# A Minibinder Against the Netrin-5 NTR Domain

The starting design is a helical minibinder of 94 residues, lying against an arginine-rich face of the NTR domain of human Netrin-5.

Target sequence: CQNYCNMSDTRVHMSLRRYCQQDHVLRAQVLASEAAGPAWQRLAVRVLAVYKQRAQPVRRGDQDAWVPRADLTCGCLRLQPGTDYLLLGSAVGDPDPTRLILDRHGLALPWRPRWARPLKRLQQEERAGGC

Starting design: GLEDLSPDQREYLEDAFLLLRIMEELRRAGSNEEALDIARRHPEFFDEKDLRELEERAERAGGDFDVDAFFDDWYGPDVIPEDVMREYRRRLRQ

Predicted starting complex, target first:
Amino acid sequence: CQNYCNMSDTRVHMSLRRYCQQDHVLRAQVLASEAAGPAWQRLAVRVLAVYKQRAQPVRRGDQDAWVPRADLTCGCLRLQPGTDYLLLGSAVGDPDPTRLILDRHGLALPWRPRWARPLKRLQQEERAGGC
Amino acid sequence: GLEDLSPDQREYLEDAFLLLRIMEELRRAGSNEEALDIARRHPEFFDEKDLRELEERAERAGGDFDVDAFFDDWYGPDVIPEDVMREYRRRLRQ
């Protein structure tokens, strides 16, 4: 797993520029996790807030999210049932573009209520044309 | 209880409970000045832009400032889940 995770910065440091680069920015609770063949883990997630989405149809409510199993076994992502997370990234499903993909190139951090207002403000700035 | 929680879950609840206490203090504030003073004590939730916006909203509202509507607009309706709200209320009764 050495160098597999390809993570340069795991802190949440969200400028407008970084926010603009994301395809999705979500708050979601992981409800359950199960293997879906040898390559994938399927997570049942409850999306509690959608700050940003672009191509993928992410809505509030319960849905599946898909994680490459290597990204979990190597520790690039930690996604525990029962915990809320800030999820951000740009991964697009292949071959199914409607799949929400969480992989090592994104970020999954345990949610903290103090992040809600800065994220709401970035959403407002983007809607006003700042991206 | 709290003893059964991971460190991350514990931090989440601490933030959530702190935010709820702040909301209750703001509901009890007798003036816009008092509300701003309460918010200034909590820079982890109110930065300078937030304080300016809070001041502006409070001035526009006059005596009718609705703290609950304000927080729903700022944080969204799901910032504090219902089970956390229930646990918070339970602890207040003790």

Every structure and binding change here comes from computation, and none from experiment. Target residues are always labelled as such, and all others belong to the binder.

On helix 1, E11 and D15 form salt bridges with target R112, D15 also pairs with target R114, and Y12 rests against target W111 and P113. D47, D50 and E53, in and beside helix 3, meet target R117 and R121. Helix 4 lays W74 and Y75 against target R117, and the following loop reaches target R27.

## Helices 2 and 4

Round 1: does binding survive A35R intact?

Prediction: yes, and it improves, so the change stays. Neither side chain at this helix 2 position holds a target contact. D8 gains a salt bridge to target R78 and Y75 leaves target A116, suggesting an indirect effect.

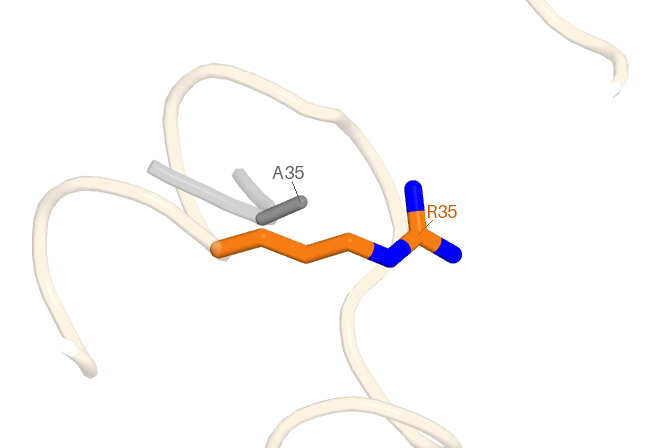
A35R, with no target residue nearby; close-ups show old side chains in gray, new ones in orange and target residues in blue. Throughout, dashed lines are the polar contacts of just the one model drawn; the text counts only contacts that most of the models share.

Round 2: would F70M count as affinity-maturing?

Prediction: yes, it matures affinity and joins the current lead. A flexible side chain replaces a ring on helix 4, neither engaging the target. D73 loses its backbone hydrogen bond to target K120, and the contacts offer no clear explanation for the gain.

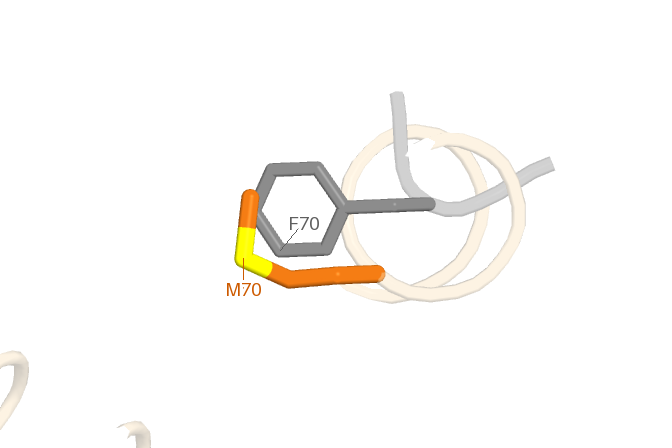
F70M, with no target residue in range.

## The face toward target P110 to E125

Round 3: should D8E, A16V and W74M together bind less well than the current lead?

Prediction: yes, far less well. E8 keeps its predecessor's contacts with target R78 and P110, position 16 still only grazes target P113, and M74 stays against target R117. Elsewhere, D15 stops packing against target R112 and D78 loses its backbone bond to target R27. No single change can take the blame.

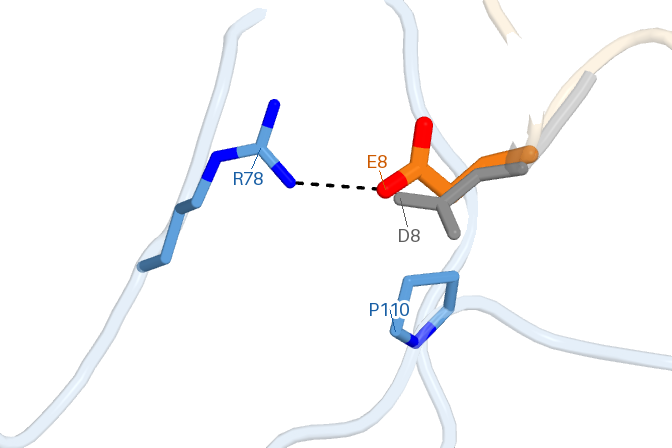
D8E beside target R78 and P110.

Round 4: do E44F, W74R and V79M help, hurt or make no difference?

Prediction: they hurt. F44 still touches target R114 and M79 adds target A116, but R74 puts a positive charge beside target R117. Repulsion may contribute, as may the salt bridges lost from K49 to target E125 and from D50 to target R121.

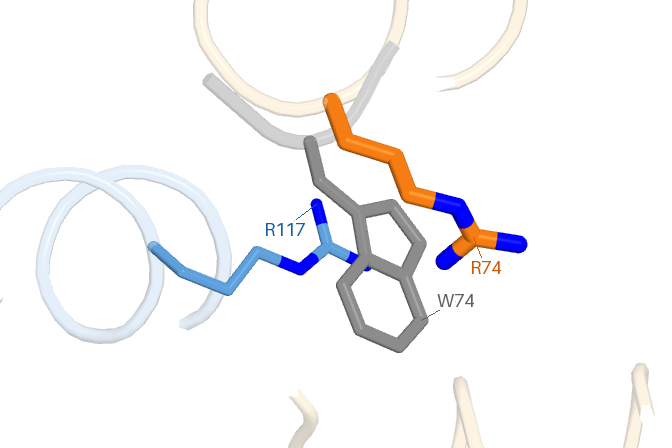
W74R beside target R117.

Round 5: does binding come through M23H, N32P and K49R intact?

Prediction: yes, it strengthens, and all three are kept. Positions 23 and 32 have no lasting target contact. R49, like the lysine, pairs with target E125 and leans on target R121, now with their like charges close. Which change helps is unresolved.

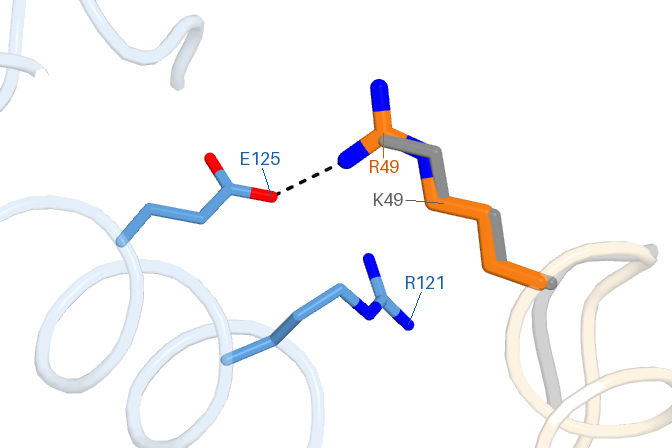
K49R with target R121 and E125.

Round 6: would Y12V, D47L and D50H mature affinity?

Prediction: no, they erode it severely, and the binder cannot be placed reliably. The changes remove the ring against target W111 and P113, along with two acids serving target R117 and R121. Either loss could matter.

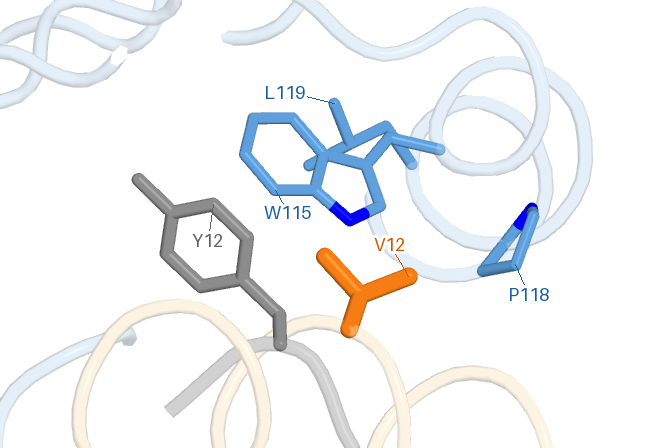
Y12V, with the old binder overlaid on the new pose, near target W115, P118 and L119.

## Helix 4 and the supporting scaffold

Round 7: would one anticipate weaker binding from L36I?

Prediction: no, binding is comparable, and L36 stays. Neither isomer on helix 2 engages the target steadily, and the contacts gained and lost elsewhere appear to balance.

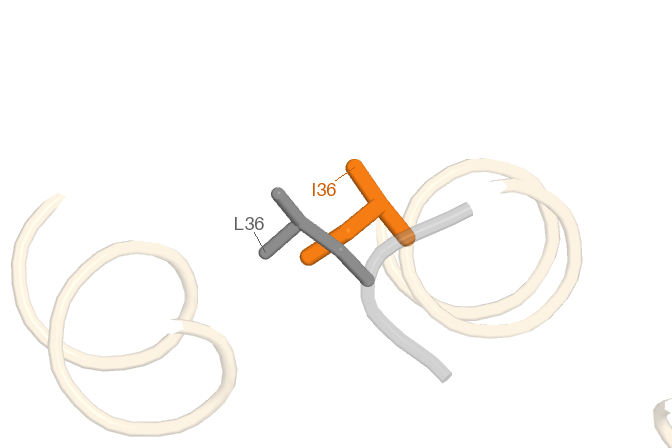
L36I, with no target residue nearby.

Round 8: how does W74M rate alone: helpful, harmful or neutral?

Prediction: harmful. Methionine still lies against target R117, but D78 loses its backbone bond to target R27. Tryptophan's broad aromatic face probably suits arginine's flat, charged group better than a thin chain does.

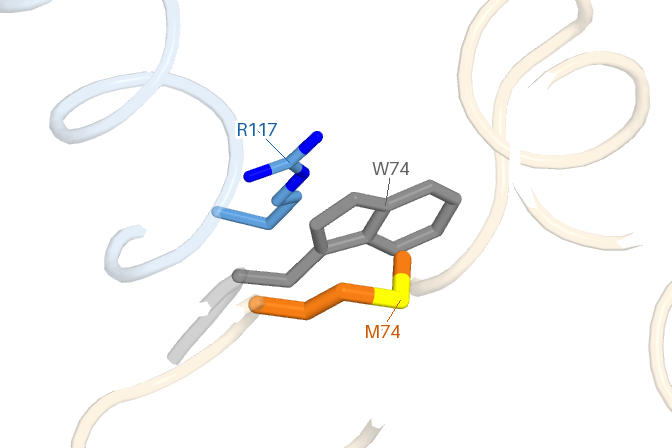
W74M against target R117.

Round 9: does binding survive D73E, W74M and Y75F intact?

Prediction: no, it weakens. M74 and F75 both remain against target R117, while E73 only brushes target R117 and K120. W74M is unfavorable alone and may account for the loss, though that does not clear its companions.

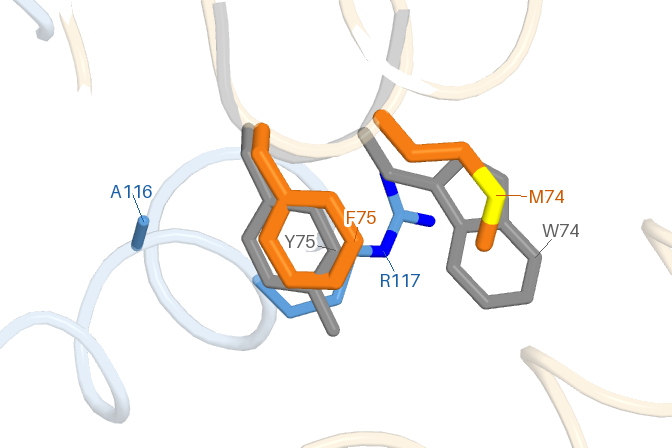
W74M and Y75F with target A116 and R117.

Round 10: are L18A, E24D and E55R an affinity-maturing set?

Prediction: yes, affinity rises, and all three carry forward. None contacts the target steadily, before or after. An effect on how helices 1 and 3 sit is possible, but the contacts do not explain the result.

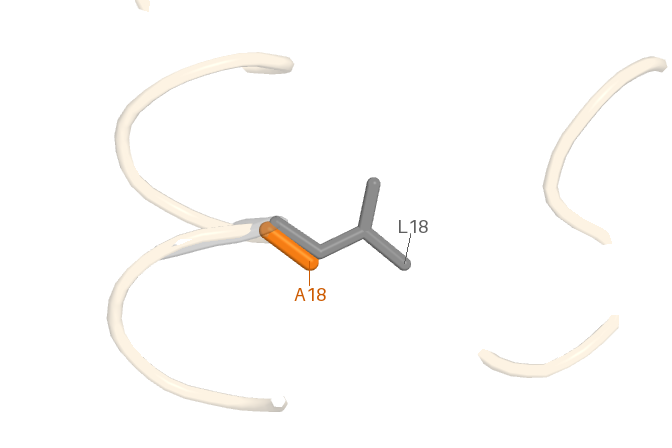
L18A, with no target residue in range.

## Helix 1 and the flanking contacts

Round 11: should we expect E11R, Y12I and D50Y to bind less well than the current lead?

Prediction: yes, much less well, with no dependable bound arrangement. The acids that pair with target R112, R117 and R121 are gone, as is the tyrosine that hydrogen-bonds to target R27. As in round 6, positions 12 and 50 change together, so their roles remain entangled.

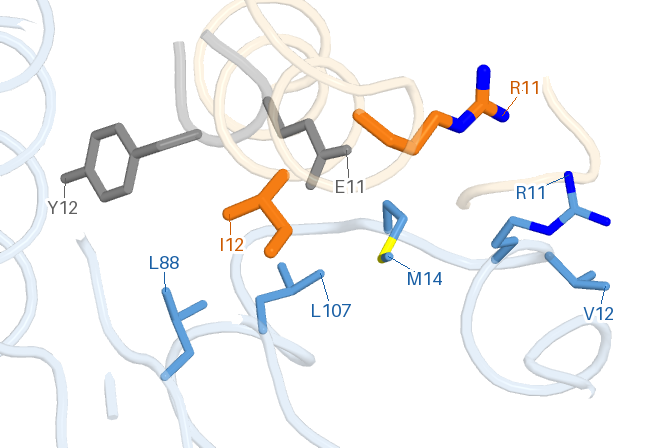
Y12I and E11R, with the old binder overlaid on the new pose, near target R11, V12, M14, L88 and L107.

Round 12: does D15V help, hurt or leave things level?

Prediction: it hurts badly, leaving the binder's placement uncertain. D15 bridges target R112 and R114 and hydrogen-bonds to the latter's backbone. Valine offers no polar group, and its branched shape is unfavorable in helices; both may contribute.

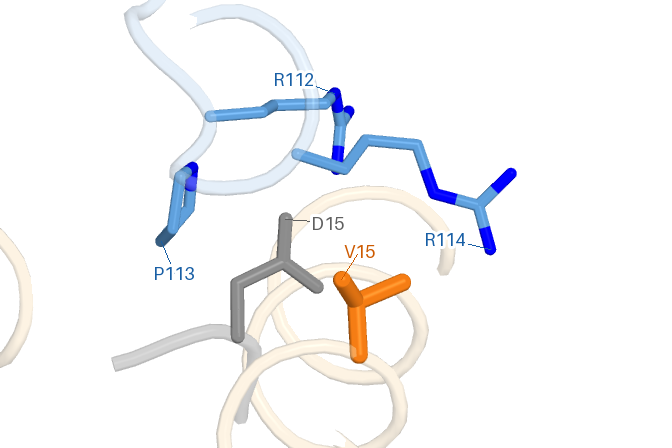
D15V with target R112, P113 and R114.

Round 13: does binding withstand V79T?

Prediction: yes, essentially unchanged, and the current lead keeps V79. Threonine preserves this loop's backbone bond to target R27 and also touches target P113. A backbone contact plausibly tolerates either of these similarly sized side chains.

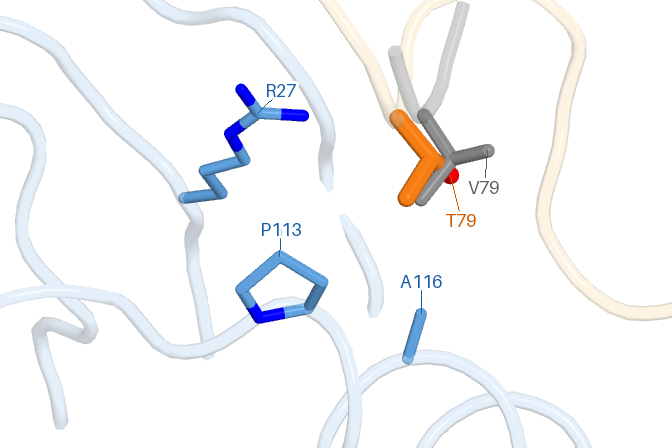
V79T with target R27, P113 and A116.

Round 14: would D15M, D47Y and E53D qualify as affinity-maturing?

Prediction: no, affinity falls sharply, and no trustworthy pose emerges. Two acids facing target R112, R114 and R121 disappear, and the one reaching target R117 is shortened. Disturbing so many polar contacts at once is a likely cause.

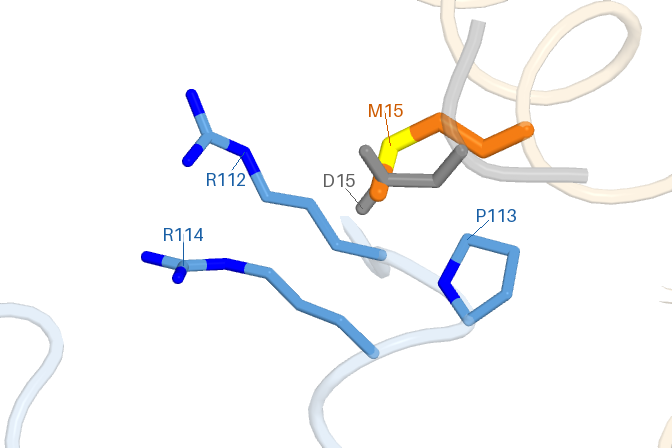
D15M with target R112, P113 and R114.

Round 15: would one anticipate poorer binding from D15H?

Prediction: no, binding is better, and H15 enters the current lead. Histidine gives up both salt bridges and simply rests against target R112. Meanwhile, S6 and D8 gain hydrogen bonds to target Q80, and D8 packs against target R78. The negative charge is therefore dispensable. Perhaps a polar ring lets helix 1 resettle where valine cannot.

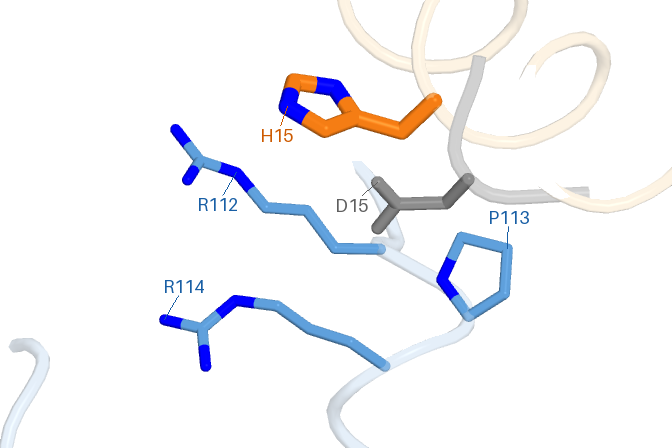
D15H with target R112, P113 and R114.

Round 16: is L19M a help, a hindrance or neutral?

Prediction: a hindrance. Methionine extends leucine's contact with target P113 to target R114, but Y75 leaves target P113, D78 loses its bond to target R27, and P81 leaves target D84. The longer chain may gain locally at its neighbors' expense.

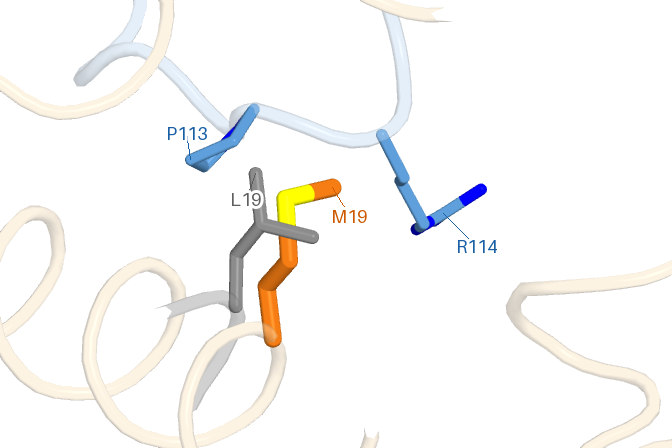
L19M beside target P113 and R114.

Round 17: does binding survive E11I intact?

Prediction: yes, at about the same level, and E11 stays. Isoleucine loses the salt bridge to target R112 but keeps the packing against target P110, while F45 picks up target P113. That salt bridge seems replaceable.

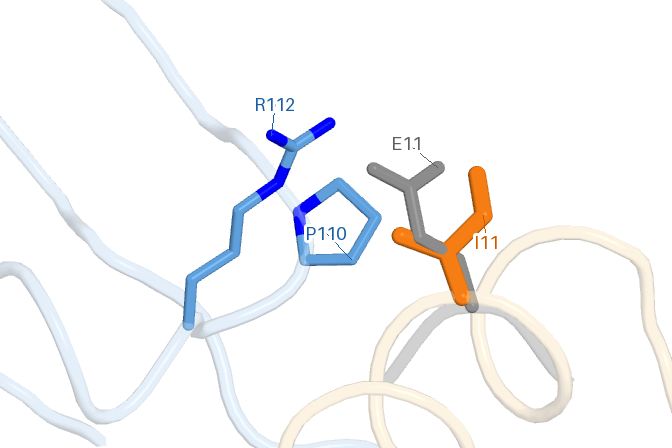
E11I beside target P110 and R112.

## Helix 4 at target K120

Round 18: would D73E be considered affinity-maturing?

Prediction: no, it erodes affinity greatly. The backbone hydrogen bond to target K120 gives way to a glancing touch. Y75 also leaves target R117, and D8 and Y12 lose hydrogen bonds to target Q80 and D84, respectively. With charge unchanged, geometry is the likely cause. The milder loss in round 9, which includes this change, suggests that context matters.

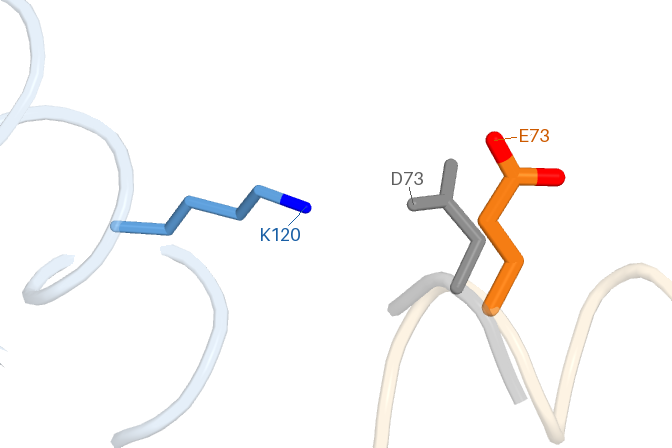
D73E beside target K120.

## The whole interface

The best design is the lead from round 15, carrying L18A, M23H, E24D, N32P, A35R, K49R, E55R and F70M along with D15H. It is predicted to bind far better than the start, through a confidently modelled interface.

Final design: GLEDLSPDQREYLEHAFALLRIHDELRRAGSPEERLDIARRHPEFFDERDLRELRERAERAGGDFDVDAMFDDWYGPDVIPEDVMREYRRRLRQ

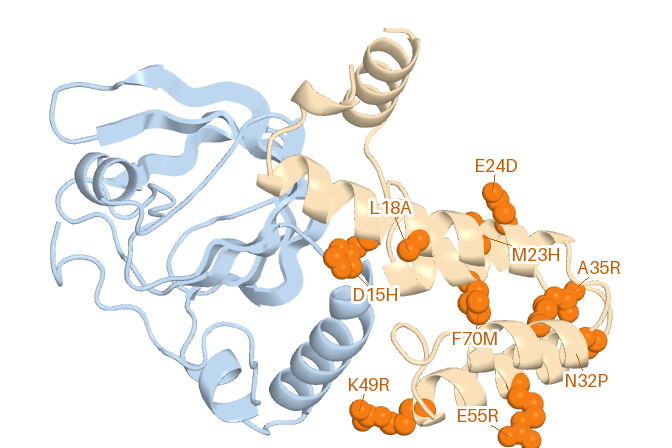
The final complex, with the target pale blue, the binder pale orange and side chains that differ from the start as orange spheres.

What does this target want? On helix 1, the predictions favor histidine at 15 against target R112 and leucine at 19 against target P113. The best design also keeps an acid at 8 for target R78, tyrosine at 12 for target D84 and W111, and acids at 47, 50 and 53 for target R117 and R121, although these positions are only tested in combinations. On helix 4, the predictions favor the short aspartate at 73 and tryptophan at 74, facing target K120 and R117.

Positions 11 and 79 tolerate isoleucine and threonine, respectively, and several predicted gains arise away from the interface. The predictions argue against valine at 15, methionine at 19 or 74, glutamate at 73, and stripping out several acidic or aromatic contacts at once.